# Designing a minibinder for the chaperone NapD

The target is the chaperone NapD from an unclassified Nitrospirota bacterium.

Target sequence: MDISGVLAQVKPEKEKDVLQALRGMAGVEVHEVLPGGKVVLTIDTDTPDDAHDIAAAIRRLPGVLSTDLAFHYFDGDQDGLIDPALVDAFVENERG

Starting binder: PPSFFNFGGKVLFVYYQVDGDDRAVQIDVDDLSDDELEEEFEEILRELSASTKDPDDVRIFYLFFLIFLRKRNR

A model of the two together, with the target as the first chain:
């Protein structure tokens, strides 16, 4: 079981449409909507690949400006199944 | 192996930004009590609070912490 915490930034004029679309997406839960189109959501999936697919679908919703990964939680056996693309937002503390 | 290393447990990756520097923290949740996990998150929150110009950054991170705790305990 994987849980991804995602901050989506949404055009304010598209906010209602995006929220309705997010409600129709399996595994997606909206927890809070803050001023300026900031949507705090989670993606609950069985695999990291599924989380990646859902995150990509969110990014292509009309009105979504960006998605930023805030956390990724792996629960259980993740042997060899961690998708490097999901970890691409993982940035080393020191820049060379 | 071509993938990330095998965690044999519960692992949390936390991503945030301080003064334009991207940060990533790996927390091996199996080794931490709830109190210890809270201390890890509070340290990040303190760092964010001291460095950010947008108070929403702290509030959003705190929301993610609470969401994680709720889901972990289910």
């Amino acid at each position: 079981m994987d849980i991804s915490g995602v901050l989506a930034q949404v055009k304010p004029e598209k906010e209602k449409d995006v929220l309705q679309a997010l409600r129709g997406m399996a595994g997606v839960e909206v927890h809070e909507v803050l001023p300026g189109g900031k949507v705090v959501l989670t993606i609950d999936t069985d695999t990291p690949d599924d989380a990646h697919d859902i995150a990509a679908a969110i990014r292509r919703l009309p009105g979504v400006l960006s998605t930023d990964l805030a956390f990724h939680y792996f629960d259980g056996d993740q042997d060899g199944l961690i998708d490097p693309a999901l970890v691409d937002a993982f940035v080393e503390n020191e820049r060379g | 192996p071509p993938s990330f290393f095998n965690f044999g447990g519960k692992v949390l990756f936390v991503y945030y930004q301080v003064d334009g520097d991207d940060r990533a923290v790996q927390i091996d949740v199996d080794d931490l009590s709830d109190d210890e996990l809270e201390e890890e998150f509070e340290e990040i929150l303190r760092e964010l609070s001291a460095s950010t110009k947008d108070p929403d950054d702290v509030r959003i991170f705190y929301l993610f912490f609470l969401i994680f705790l709720r889901k972990r305990n289910r």

Every structure and outcome below comes from computation, so treat them as plausible predictions that no experiment has checked.

## 1. What does F13L/F64Y do?

F13L/F64Y gives a predicted loss against the starting design, which remains our reference, the best design so far. Binder residue 13 keeps its backbone hydrogen bond to target His72 but trades contact with target Phe74 for Ile82. Binder Tyr64 adds hydrogen bonds to the backbone of target Val6 and Leu7, which may not repay the cost of burying its hydroxyl.

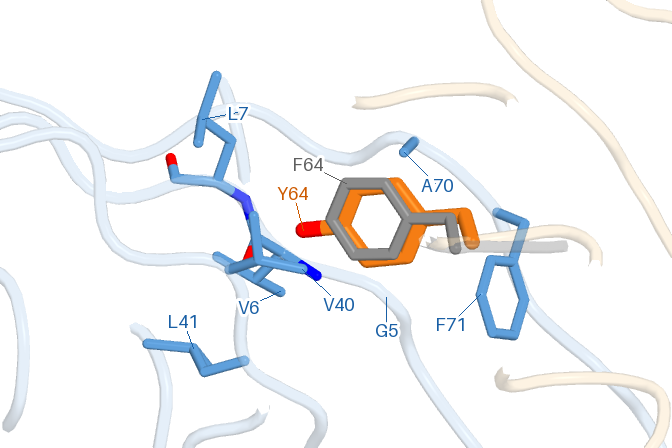
F64Y, with the old side chain in gray, the new one in orange, and target residues including Val6, Leu7 and Phe71 in blue. Throughout, dashed lines are the polar contacts of just the one model drawn; some don't hold up in repeat predictions, and the text doesn't count them.

## 2. How does P1S/F7L/F13L/D56E fare?

This set is computed to be favorable and becomes the reference. Binder Ser1 meets target Pro84 and hydrogen-bonds to Asp88, where proline had no steady partner, while binder Leu7 grazes target Asp79. Binder Leu13 now touches both Phe74 and Ile82 of the target. Binder Glu56 preserves the salt bridge to target Lys38, though binder Asp54 loses its own. No single change can claim the credit.

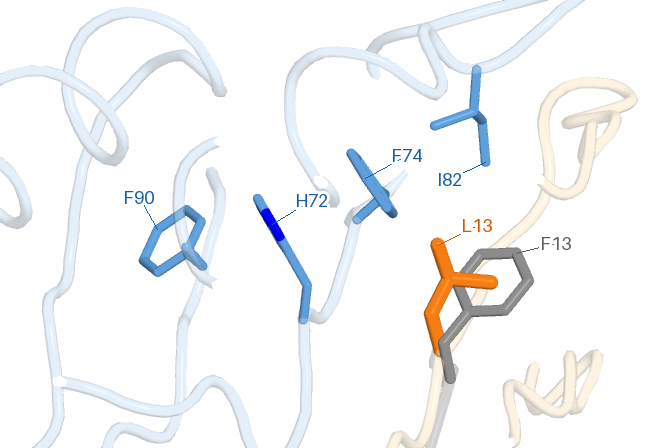
F13L beside target His72, Phe74, Ile82 and Phe90.

## 3. What happens with S1E/S3F/N6E/F64Y?

The result is a predicted loss, and the changes are dropped. Binder positions 1, 3 and 6 all let go of the target, giving up hydrogen bonds to its Asp88 and Gly80. Binder Tyr64 again bonds to the target backbone, and again appears in a losing set, though the detached loop residues could also be responsible.

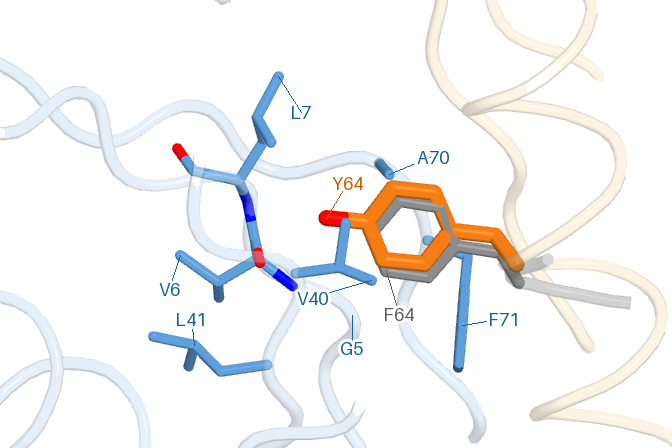
F64Y among target Gly5, Val6, Leu7, Val40 and Phe71.

## 4. Where does V11F/F64V lead?

It leads to a large predicted loss. Binder Phe64 spans a hydrophobic pocket formed by target Gly5, Val6, Leu7, Val40, Ala70 and Phe71, whereas valine reaches only Ala70 and Phe71. Binder Phe11 keeps the backbone bond to target Phe74 and adds packing there, so the underfilled pocket is the likelier cause.

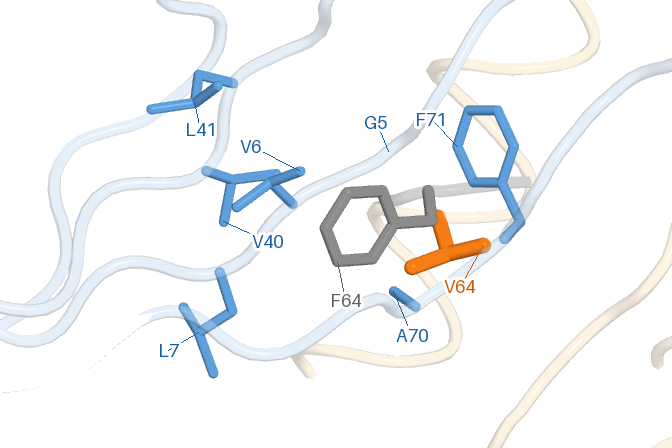
F64V with target Gly5, Val6, Leu7, Val40, Ala70 and Phe71.

## 5. What comes of G8S/L13I/Y15H/I60M?

The combination is computed to be unfavorable. On the binder's strand, His15 loses tyrosine's contacts with target Phe71 and Val87, and Ile13 loses target Ile82, although their backbone pairing survives. Binder Ser8 gives up a hydrogen bond to target Asp79, and the salt bridge to target Lys38 disappears. Binder Met60 covers the same patch as isoleucine did.

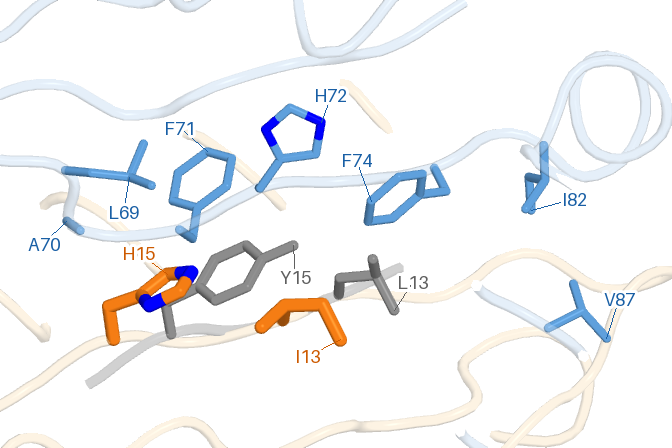
Y15H and L13I alongside target Leu69, Ala70, Phe71, His72 and Phe74.

## 6. What is the effect of F5P/V29W?

The prediction is essentially unchanged, so the reference stays. Binder Pro5 loses touch with target Leu81, while binder Trp29 rests against target Tyr73 just as valine did. Packing around target Phe71 and Phe74 is reshuffled, perhaps with gains and losses that cancel.

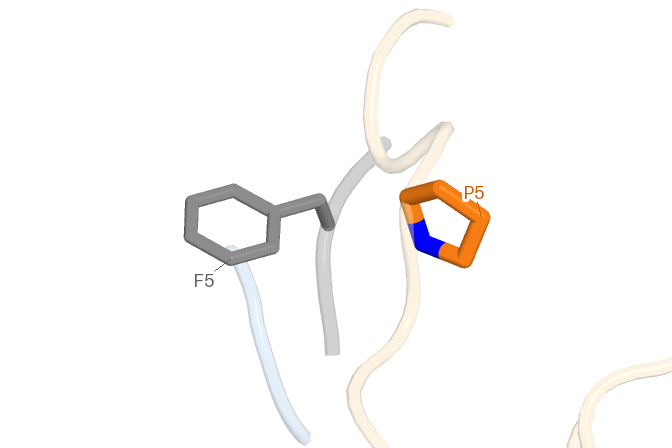
F5P with the old binder laid onto the new pose, and no target residue near enough to draw.

## 7. How does E38R/F68Y compare?

E38R/F68Y brings a predicted gain and is carried forward as the reference. Binder Tyr68 keeps the aromatic contacts with target Phe71 and Tyr73, while binder residue 38 has no lasting contact before or after. Elsewhere, the backbone of binder Gly9 gains a hydrogen bond to target Asp77. Contacts at the changed positions do not explain the improvement.

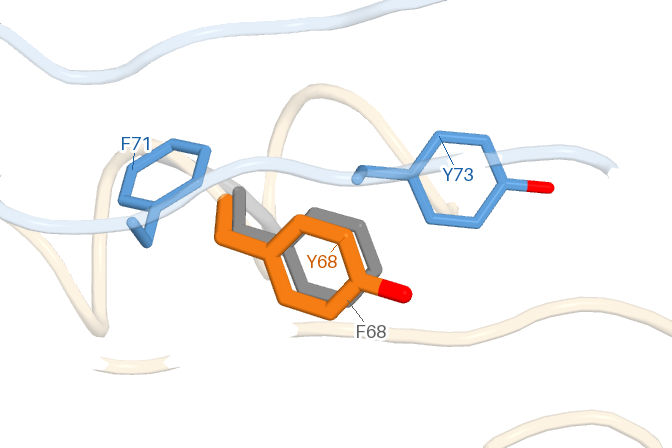
F68Y next to target Phe71 and Tyr73.

## 8. What does F64V/I67N bring?

This pair is computed to be strongly unfavorable. Binder Asn67 stays against target His31 and adds a hydrogen bond to it, but binder Val64 again reaches only target Ala70 and Phe71. Together with step 4, this suggests that being hydrophobic is not enough at position 64: the side chain also needs bulk.

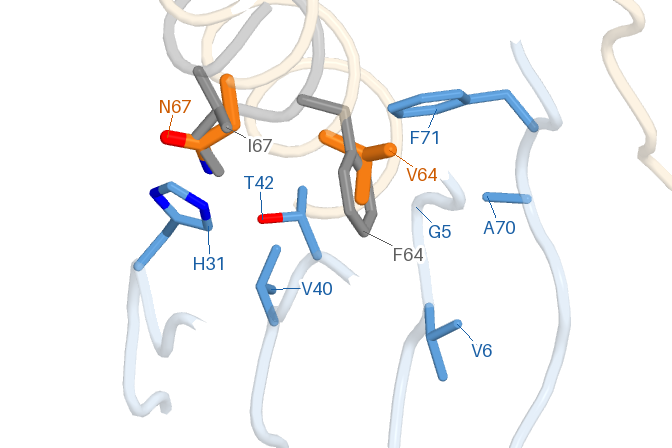
F64V and I67N with target His31, Val40, Thr42, Ala70 and Phe71.

## 9. What about L13P/E56H/R59I/K71R?

A large predicted loss follows, and the binder cannot be placed reliably enough to read its new contacts. Proline is a reasonable suspect, since it lacks the amide hydrogen used in strand pairing, and binder residue 13 normally pairs with target His72. The changes at binder positions 56 and 71 also alter residues that formed salt bridges.

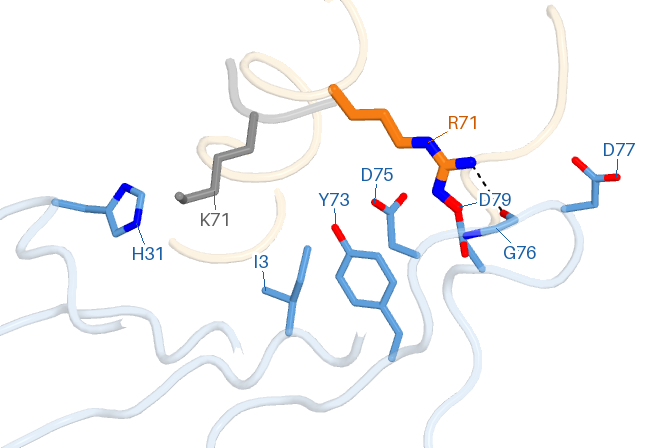
K71R with target residues including Ile3, His31, Tyr73 and Asp75.

## 10. How does E56Y/F64A turn out?

It is computed to be highly unfavorable. Binder Ala64 touches only target Phe71, leaving most of the pocket unfilled. Binder Tyr56 leans on target Pro35 and Lys38 but has no charge to sustain the salt bridge. A new salt bridge between binder Lys10 and target Asp75 apparently cannot compensate.

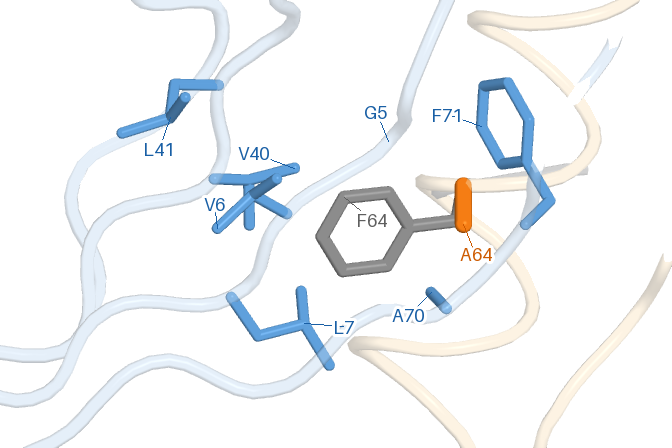
F64A amid target Gly5, Val6, Leu7, Val40, Ala70 and Phe71.

## 11. What follows from Y68P/R70K?

The predicted loss is large. Binder Pro68 keeps target Phe71 but loses Tyr73, and binder residue 70 gives up a faint contact with target His31. Nearby, binder Lys71 parts from target Glu29 and Thr42. Proline interrupts helical hydrogen bonding, so local distortion may explain why the effect spreads along the helix.

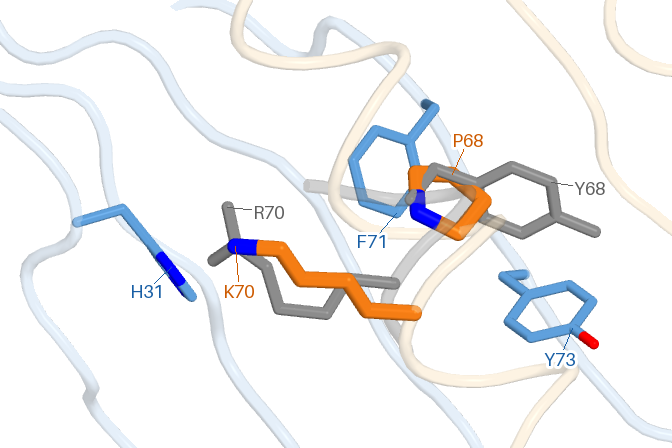
Y68P and R70K near target His31, Phe71 and Tyr73.

## 12. What does I60G/R70Q do?

These changes also produce a large predicted loss. Binder Ile60 covered target Leu7 and Leu34, and glycine leaves them behind while probably loosening the helix. Binder Glu56 loses its salt bridge to target Lys38 too. Since binder Arg70 only brushed target His31, position 60 seems the more likely source.

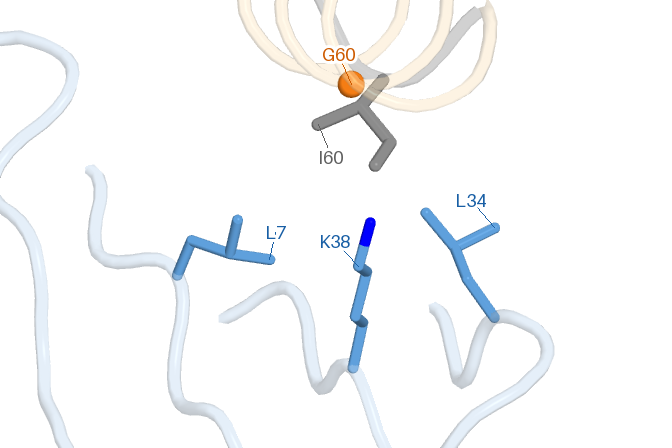
I60G opposite target Leu7, Leu34 and Lys38.

## 13. Where does G8K/R46E land?

It is predicted to be about level with the reference and is not adopted. Binder residue 8 makes only glancing contact around target Asp77 in either form, and binder residue 46 has no steady partner. Changes in charge appear tolerable at these peripheral sites.

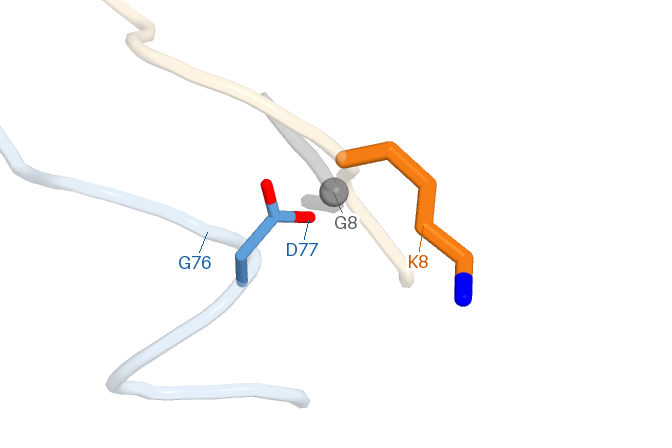
G8K beside target Gly76 and Asp77.

## 14. How does F5I/L7T/L12Y/I67L play out?

The set is computed to be strongly unfavorable, and the binder shifts on the target. Its residue 5 leaves target Ile82 and Pro84 for Ala70, and its residue 7 moves from target Phe74 to His72. Binder Tyr12 loses target Tyr73, and binder Gly9 loses its hydrogen bonds. Binder Leu67 adds contact with target Phe71, but so broad a rearrangement obscures individual effects.

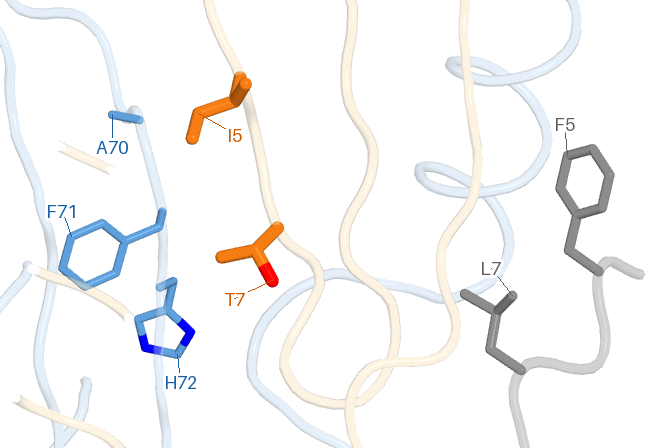
F5I and L7T near target Ala70, Phe71 and His72, with the old binder laid onto the new pose.

## 15. What results from F5I/L13K/Y15K/K71L?

This step gives a large predicted loss, again with a shifted pose. Binder Lys13 and Lys15 no longer pair with target His72 and Ala70, and the binder's loop moves in, with Phe4 bonding to target Ala70 and Ile5 touching target His72. Binder Leu71 cannot form lysine's salt bridges to target Glu29 and Asp44. Disrupted strand pairing and lost charge pairing probably both contribute.

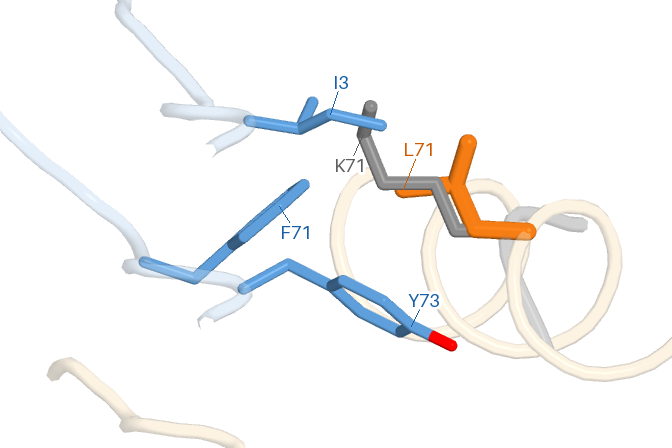
K71L with target Ile3, Phe71 and Tyr73, with the old binder laid onto the new pose.

## 16. How does E56V/L63I/R70Q/K71F fare?

It comes out as a predicted loss. Binder Val56 still touches target Lys38, and binder Phe71 lies against target Met1, Ile3 and Tyr73, but the salt bridges at both positions are gone. Binder Ile63 adds target Leu34, while binder Gln70 has no steady contact. The new nonpolar packing seems a poor exchange for matched charges.

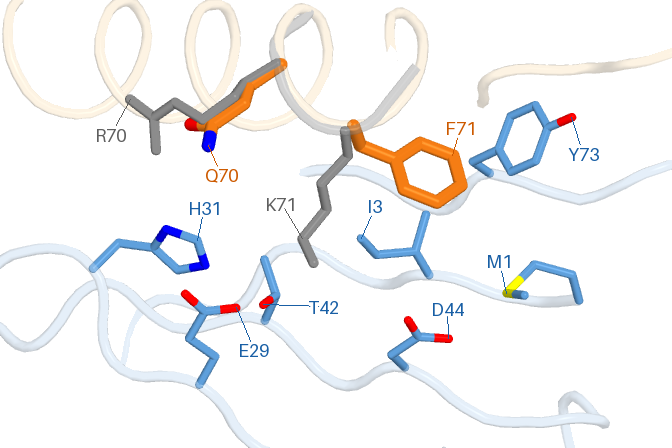
K71F and R70Q with target Met1, Ile3, Glu29, His31, Asp44 and Tyr73.

## 17. What happens with I67L/K71M?

The pair is computed to be highly unfavorable. Binder Leu67 keeps the contact with target His31, but binder Met71 retains only target Ile3, losing Thr42 and the salt bridges to Glu29 and Asp44. Contacts with target Asp75 and Asp77 also fade. Methionine resembles lysine in shape but lacks its charge, which points to the charge as important, though I67L may contribute.

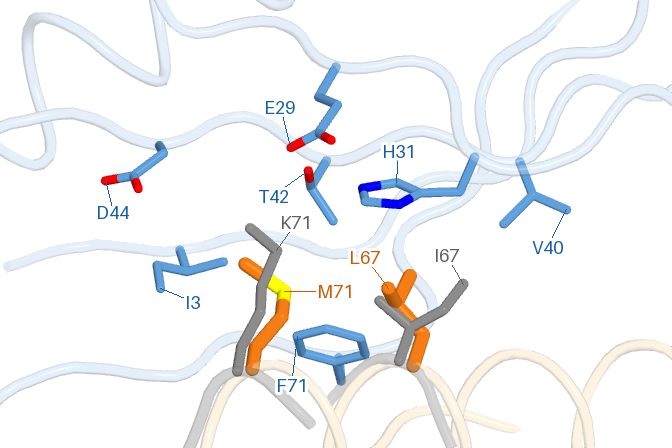
K71M and I67L among target Ile3, Glu29, His31, Thr42 and Asp44.

## 18. What comes of L12S/L13I/L63F/K71A?

The outcome is a large predicted loss, with no dependable binding pose to explain it. In the reference, binder Leu12 sits against target Phe71 and Tyr73, and binder Lys71 reaches target Glu29 and Asp44. Serine and alanine are probably ill suited to those jobs.

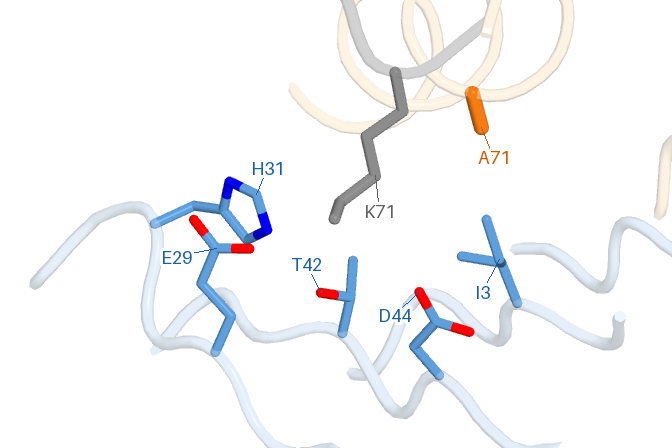
K71A with target Ile3, Glu29, His31, Thr42 and Asp44.

## 19. How does L13W/Y68F compare?

L13W/Y68F is computed to be unfavorable, so the reference holds. Binder Trp13 keeps the backbone bond to target His72 but, despite its size, loses the packing against Phe74. Binder Phe68 touches the same rings as tyrosine did. The bond from binder Gly9 to target Asp77, gained in step 7, disappears, and either change could be responsible.

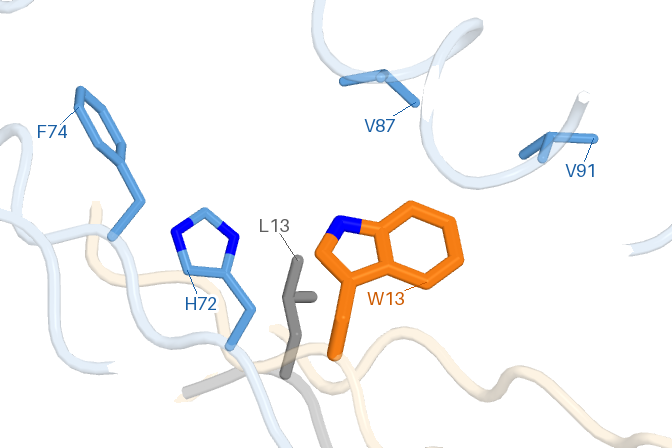
L13W beside target His72, Phe74, Val87 and Val91.

## What does NapD want from a binder?

The best design is the one from step 7. It carries P1S/F7L/F13L/E38R/D56E/F68Y and shows a large predicted gain over the start, with a confidently modelled interface.

Final binder: SPSFFNLGGKVLLVYYQVDGDDRAVQIDVDDLSDDELREEFEEILRELSASTKDPEDVRIFYLFFLIYLRKRNR

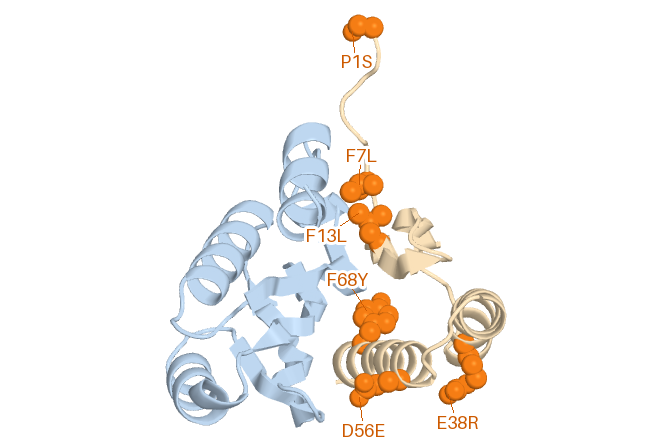
The whole final complex, with the target in pale blue, the binder in pale orange, and side chains that differ from the start as orange spheres.

The predictions favor a binder that pairs a strand with NapD's sheet and lays a helix against its face. On the strand, binder Val11, Leu13 and Tyr15 make backbone hydrogen bonds to target Phe74, His72 and Ala70. Leucines at binder positions 12 and 13 and tyrosine at 15 suit this aromatic stretch. The preceding binder loop adds backbone bonds through Phe5 and Gly9.

On the binder's helix, the predictions favor phenylalanine at 64 to fill the hydrophobic pocket, a nonpolar side chain such as Ile60 over target Leu7 and Leu34, and an aromatic ring at 68 against target Phe71 and Tyr73. Charges flank this core: an acid at binder position 56 meets target Lys38, and binder Lys71 meets target Glu29 and Asp44.

Because the changes came in groups, the warnings are inferences. The predictions argue against shrinking binder residue 60 or 64, adding a hydroxyl at 64, removing the charge at 71, placing lysines at 13 and 15, or putting proline into the contacting strand or helix.